Side-chain substitutions in a minibinder against an archaeal acetate-CoA ligase

A glutamate on a target loop is the most distinctive residue of this site: in the starting model it takes both a hydrogen bond and a salt bridge from the binder. The target is subunit alpha of the archaeal acetate-CoA ligase (ADP-forming) II, possibly a single domain of it, and the binder is a helical miniprotein of 88 residues. All structures and binding effects described here are computed, not measured.

Target sequence: MNVAVIGASADRKKYGNKAVRAWIAAGHSVYPVNPKENEIEGIRCYKSISEIPVNVDVATLYLPPSAAVLALDQIAEKKVGLVYVNPGVESPELSAKGKTLKLRLINACSILAAGQDPEKL

Starting binder: QDEAFRALRAEINRRLAKYGDGSLADSVFGNAEILIRQRARREGSKPLSRKEVIAILRKALGLVPRRTKKRREEYEAFSEVLDELERE

Modelled complex:
Amino acid sequence: MNVAVIGASADRKKYGNKAVRAWIAAGHSVYPVNPKENEIEGIRCYKSISEIPVNVDVATLYLPPSAAVLALDQIAEKKVGLVYVNPGVESPELSAKGKTLKLRLINACSILAAGQDPEKL
Amino acid sequence: QDEAFRALRAEINRRLAKYGDGSLADSVFGNAEILIRQRARREGSKPLSRKEVIAILRKALGLVPRRTKKRREEYEAFSEVLDELERE
Repeated sequence: MNVAVIGASADRKKYGNKAVRAWIAAGHSVYPVNPKENEIEGIRCYKSISEIPVNVDVATLYLPPSAAVLALDQIAEKKVGLVYVNPGVESPELSAKGKTLKLRLINACSILAAGQDPEKL
Repeated sequence: QDEAFRALRAEINRRLAKYGDGSLADSVFGNAEILIRQRARREGSKPLSRKEVIAILRKALGLVPRRTKKRREEYEAFSEVLDELERE
């Protein structure tokens, strides 16, 4: 699958970096998104999900709740099939907007969803 | 959906109704559902005991960050409810 990691990080201690490594280890094509980075874990980092040149099957959010709410507009425009809302990103506003945009949001750790152990990354 | 998990989720939600907006609990239940599905793939789909579900819920809770005072309080409340349910 093509997986966008939105709020990816160059800091290997952060979950936004662990998620990039986890989805790669699970055998997926990973597209990190962070407007402040050109490259993460040796792969091109995009300024926005809109710039990813392929369809995105899964998006995983590692953003503050308010930034995640804003990101849903571009995620909906990209027609992403599934969105993981990682612990700490969720809010009632995010859930309500996801319903309005008809997005499938799952509140869960996406590293677990990739079949990886967050404690071993 | 496993019956023990459904029953424990409903009871936990009742006991936690006064704590926060339920966002932490939703993440714990989402993590637990993933863990249950992965176990079913390895070992087959069999009913889980109450004790087994509580153990999965503890692992699921341990994967939720608690960076703010509000989140730490919600985490501790969830953990206390699991302790209560385990004693019952």

Helix 2 of the binder runs from target E90 past P87 and C109 to L112 and A113. Helices 3 and 4 and nearby loops supply further contacts. Each candidate is made from the parent sequence, meaning the best design so far, and is compared with it.

Candidate 1. L24R and G30R put two arginines on helix 2, where L24 grazes target E90 and G30 grazes target N107 and A108. The pair is predicted to be strongly unfavorable for binding, and no reliable complex emerges. Crowding at the glycine is plausible, but the two effects cannot be separated.

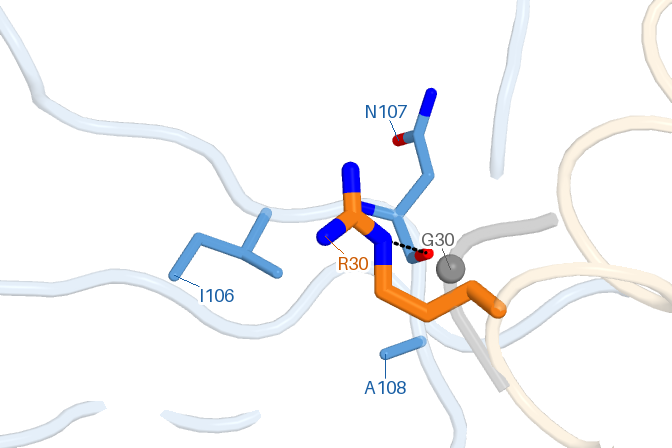
G30R beside target I106, N107 and A108, with the old residue gray, the new one orange and the target residues blue. In every panel, a dashed line is a polar contact in that particular model; some don't hold up in repeat predictions, and the text doesn't count them.

Candidate 2. S23A removes the hydroxyl from a helix 2 serine resting against target E90. Carrying it, the binder is essentially unchanged in predicted binding, so the parent sequence stays. Alanine keeps the contact, suggesting that the hydroxyl is dispensable.

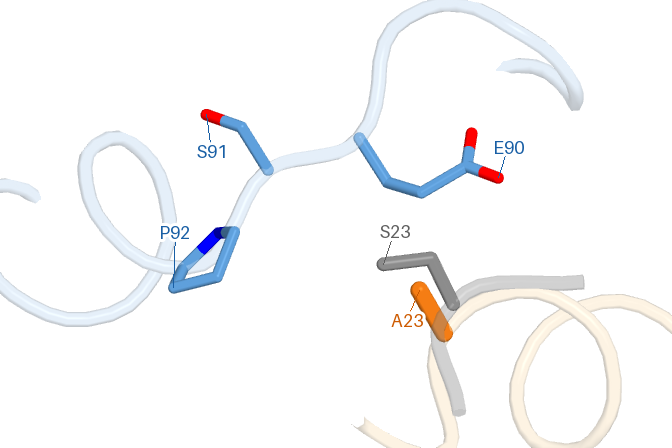
S23A beside target E90, S91 and P92.

Candidate 3. S23Q lengthens that same neighbor of target E90, while G30W places a large ring by target N107 and A108. Predicted binding moves sharply downward, and the binder cannot be placed with confidence. As in candidate 1, suspicion falls on bulk at position 30, though neither substitution is isolated.

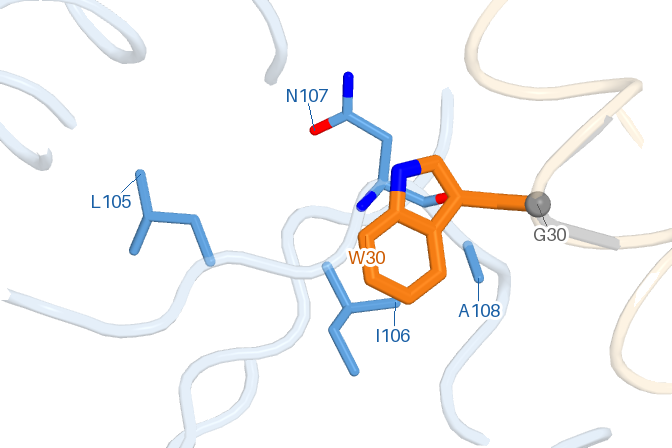
G30W, laid onto the parent's pose, with target L105, I106, N107 and A108.

Candidate 4. R71Y replaces the helix 4 arginine that forms the salt bridge with target E90. The substitution is computed to be neutral for binding and is not kept. Tyrosine hydrogen-bonds to E90, which may compensate for the lost charge pair.

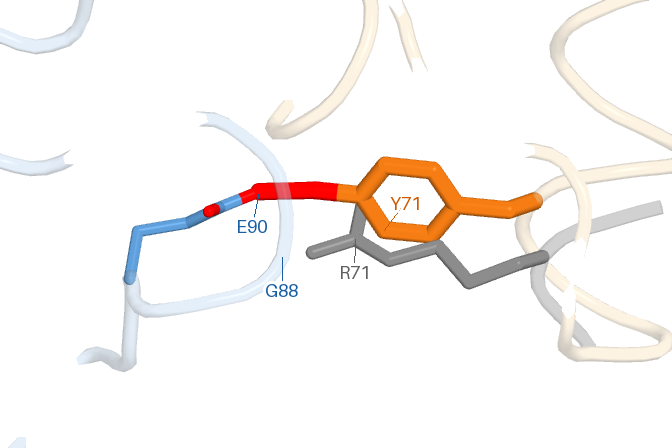
R71Y with target G88 and E90.

Candidate 5. R67P puts proline at a binder loop position with no lasting target contact. The binder is about level with the parent sequence in modelled binding, and R67 stays. Contacts appear elsewhere, without evident benefit: binder D26 meets target N107, binder P65 meets target Y15, and binder R71 bonds to the backbone of target E90.

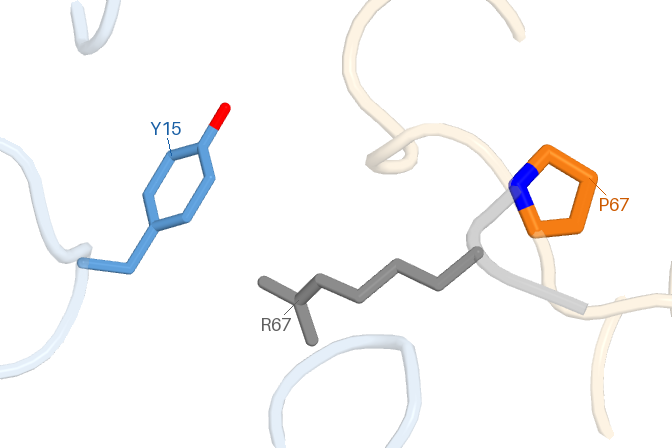
R67P with target Y15.

Candidate 6. N31D alters a helix 2 residue that hydrogen-bonds to the backbone of target C109 and lies against L112, while R71N shortens the partner of target E90. The predicted direction for binding is steeply downward, with no dependable arrangement of the complex. Both substitutions make the binder more negative, which may suit this glutamate-bearing site poorly.

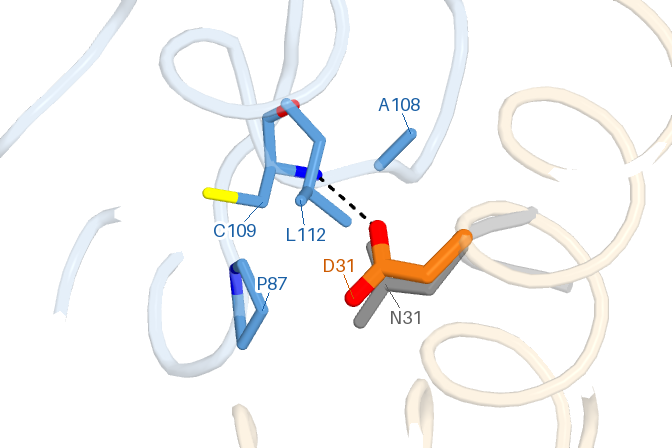
N31D among target P87, A108, C109 and L112.

Candidate 7. V64I enlarges a binder loop residue that sits against target P87. It is predicted to be neutral for binding and is not adopted. Isoleucine touches the same proline, so the extra carbon apparently adds little.

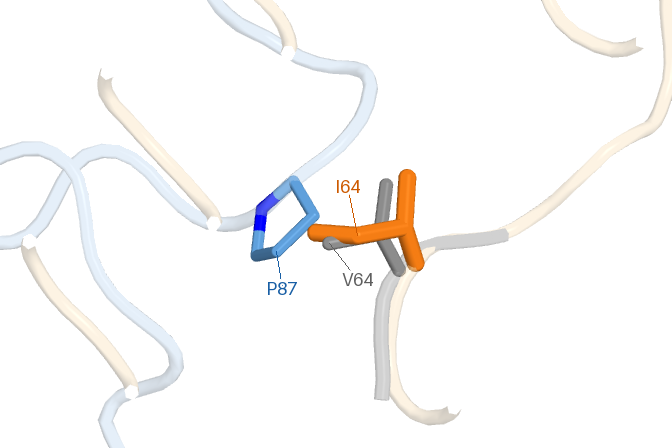
V64I next to target P87.

Candidate 8. I34V trims a helix 2 side chain nestled against target L112 and A113. With valine, the binder is severely impaired in predicted binding and has no trustworthy placement. Lost hydrophobic contact may contribute, although the effect is surprisingly large for one carbon.

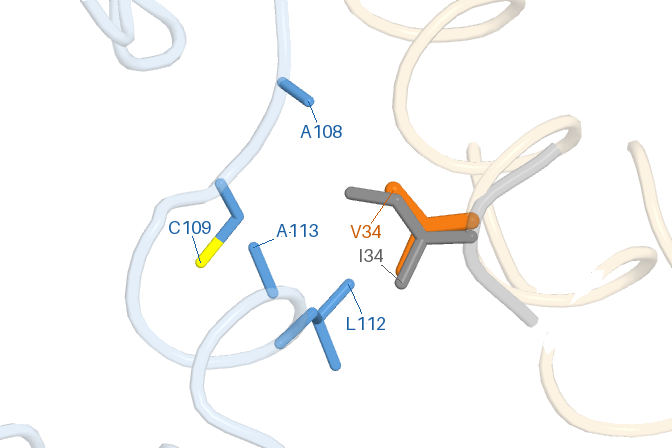
I34V with target A108, C109, L112 and A113.

Candidate 9. D26S exchanges a helix 2 aspartate, which only brushes target N107, for serine. Computed binding moves upward, and this becomes the parent sequence. S26 lies against N107 and hydrogen-bonds to it, while binder L63 loses touch with target P118. A small, uncharged side chain probably fits this target strand better than a carboxylate does.

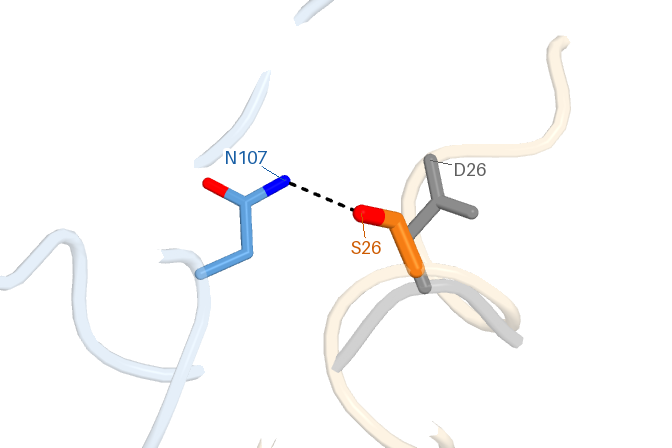
D26S next to target N107.

Candidate 10. I34S puts a small polar residue where isoleucine meets target L112 and A113. This is unfavorable for predicted binding. S34 reaches only L112, although binder Q38 gains contacts with target G115 and the Q116 backbone. Reduced hydrophobic packing again seems likely, but the contacts do not explain why valine, in the earlier parent, costs more.

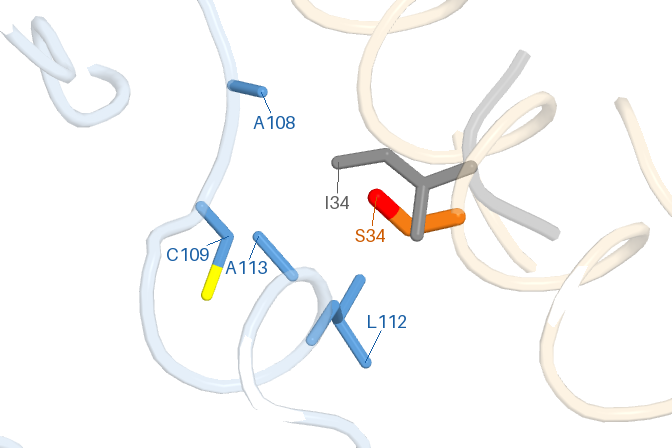
I34S with target A108, C109, L112 and A113.

Candidate 11. N31F swaps the amide that bonds to the target C109 backbone and touches L112 for an aromatic ring. The binder is greatly impaired in modelled binding, and its position becomes uncertain. Phenylalanine cannot make that hydrogen bond and is probably too large here.

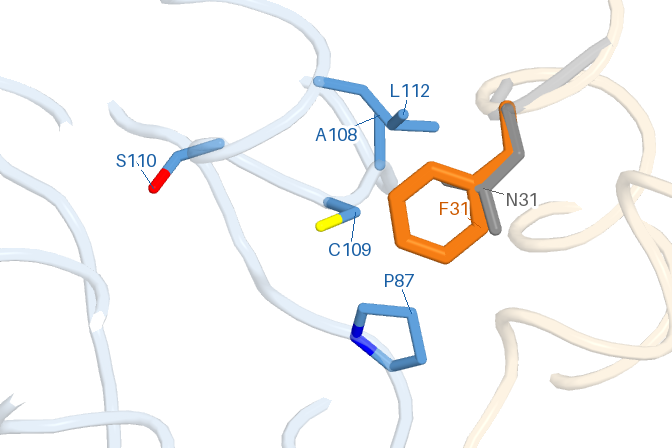
N31F, laid onto the parent's pose, with target P87, A108, C109, S110 and L112.

Candidate 12. L24M changes a residue in glancing contact with target E90, and K59R changes a helix 3 residue with no consistent target contact. The predicted direction for binding is upward, and both enter the parent sequence. Neither gains a contact in this model, and binder D21 loses target P92, so the contacts leave the gain unexplained.

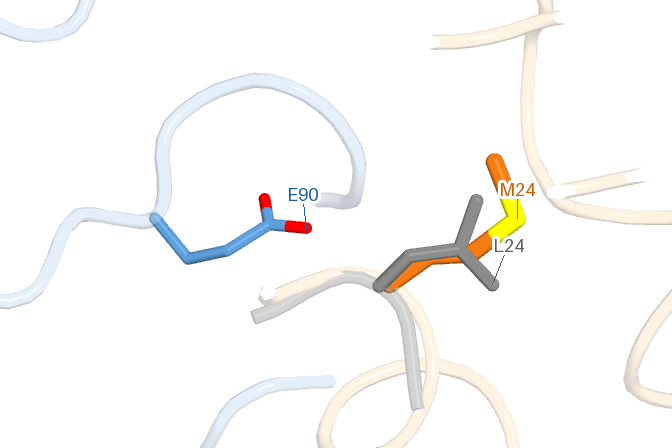
L24M near target E90.

Candidate 13. S27T adds a methyl group to a helix 2 serine that touches target P87 and hydrogen-bonds to E90. The substitution is predicted to be unfavorable for binding. Threonine keeps both interactions and also reaches target N107. Its branched side chain may sit less comfortably in the helix or the interface, despite the added contact.

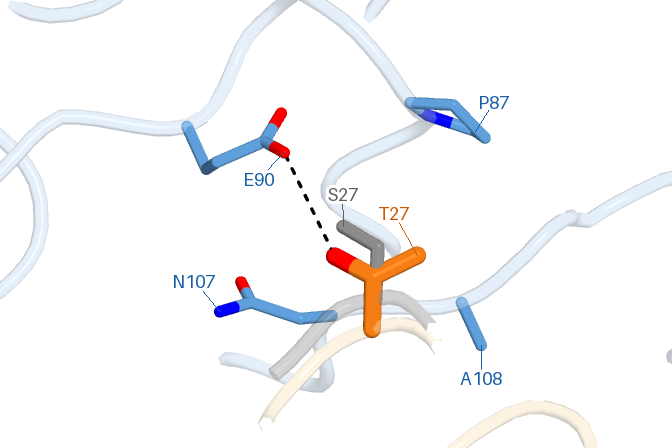
S27T among target P87, E90, N107 and A108.

Candidate 14. G30Q changes only the glycine that skims target N107 and A108. Carrying glutamine, the binder is heavily impaired in computed binding and yields no convincing complex. Together with the arginine and tryptophan candidates, this suggests that helix 2 passes too close to the target here for a large side chain.

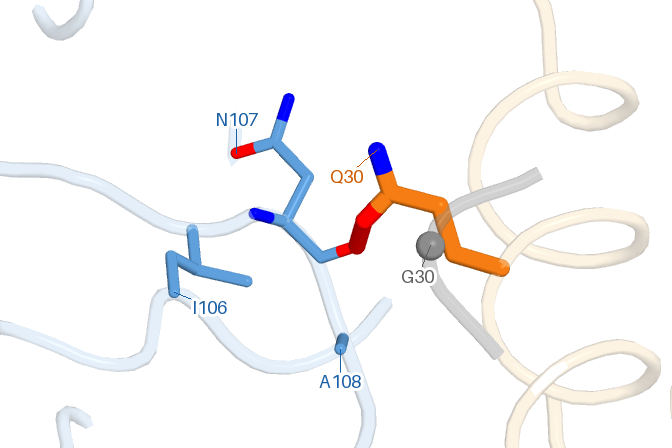
G30Q beside target I106, N107 and A108.

Candidate 15. N31S shortens the residue that bonds to the target C109 backbone and leans on L112. Predicted binding moves upward, and S31 joins the parent sequence. Serine keeps the hydrogen bond and gives up L112, while binder S27 and L63 gain contacts with target N107 and C109, respectively. The smaller residue may let its neighbors settle closer.

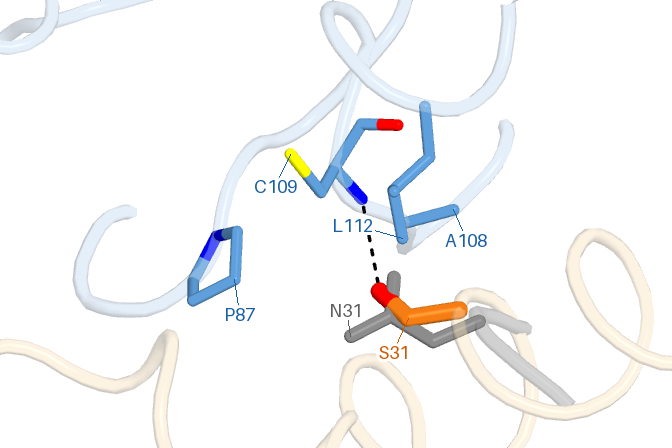
N31S among target P87, A108, C109 and L112.

Candidate 16. S23P replaces a serine that, in the present parent, only just reaches target E90. It is neutral for modelled binding and is not retained. Proline lies against target E90, S91 and P92, so broader contact at this end of helix 2 seems to earn little.

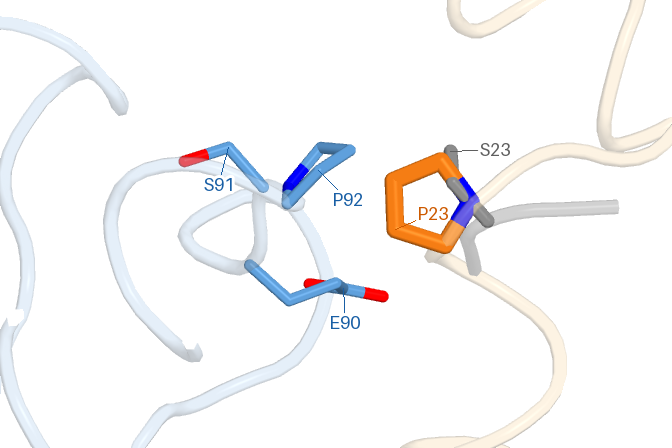
S23P beside target E90, S91 and P92.

Candidate 17. S26T adds a branch to the serine that touches and hydrogen-bonds to target N107. The binder is about unchanged in predicted binding, and S26 stays. Threonine keeps the contact without the bond, hinting that the gain from D26S owes more to packing or charge removal than to hydrogen bonding.

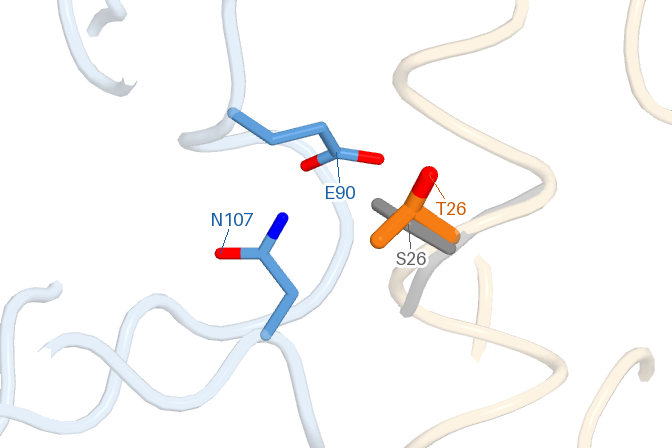
S26T with target E90 and N107.

Candidate 18. S27D puts a carboxylate where serine contacts target P87 and N107 and hydrogen-bonds to E90. Computed binding goes sharply downward. The binder adopts a different pose, with D27 against target I106 and N107 and bonded to the N107 backbone. Repulsion from E90 is a likely cause.

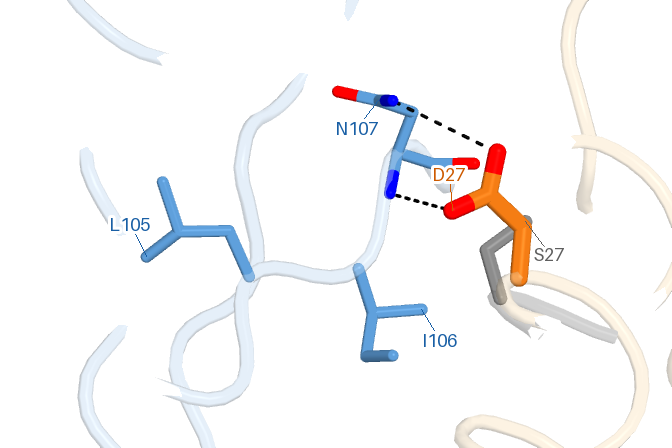
S27D with target L105, I106 and N107, the parent binder laid onto the candidate's pose.

Candidate 19. S79L changes a helix 4 serine that makes no sustained contact with the target. It is predicted to be favorable for binding and is kept. Leucine makes no such contact either, and binder S27 loses target N107. The contacts offer no explanation, though leucine may stabilize the binder's own helix.

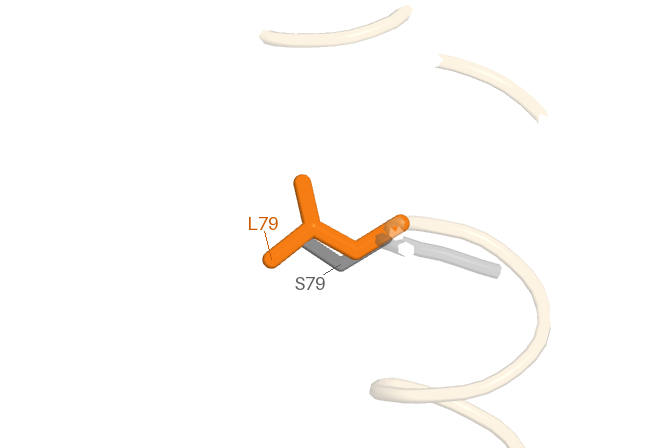
S79L, with no target residue close enough to be drawn.

The best design is candidate 19, which carries L24M, D26S, N31S, K59R and S79L. Its predicted binding is far better than that of the starting binder, and its interface is modelled with confidence.

Final binder: QDEAFRALRAEINRRLAKYGDGSMASSVFGSAEILIRQRARREGSKPLSRKEVIAILRRALGLVPRRTKKRREEYEAFLEVLDELERE

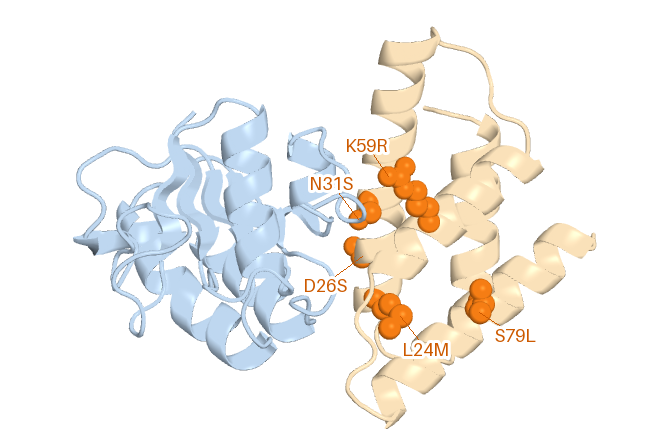
The final complex, with the target pale blue, the binder pale orange and the side chains that differ from the start as orange spheres.

The predictions favor small residues along the middle of binder helix 2: serine or threonine at 26 against target N107, glycine at 30, and serine at 31 bonding to the target C109 backbone. Serine is also preferred at 27, although it is not among the final model's main contacts. Farther along, isoleucine is favored at 34 to cover target L112 and A113, with binder L35 touching L112 and Q38 bonding to its backbone.

Around this core in the final model, binder L63 meets target C109, L112 and P118, binder P65 meets target P87 and G88, and binder D21 again touches target P92. Binder R59 forms a salt bridge with target D117, though its benefit is never separated from that of M24. Binder R71 pairs with target E90, where a hydrogen-bonding tyrosine does about as well. Position 23 tolerates alanine or proline, and leucine is favored at 79, away from the interface. The predictions argue against bulk at 30 or 31, threonine or aspartate at 27, and a shorter side chain at 34.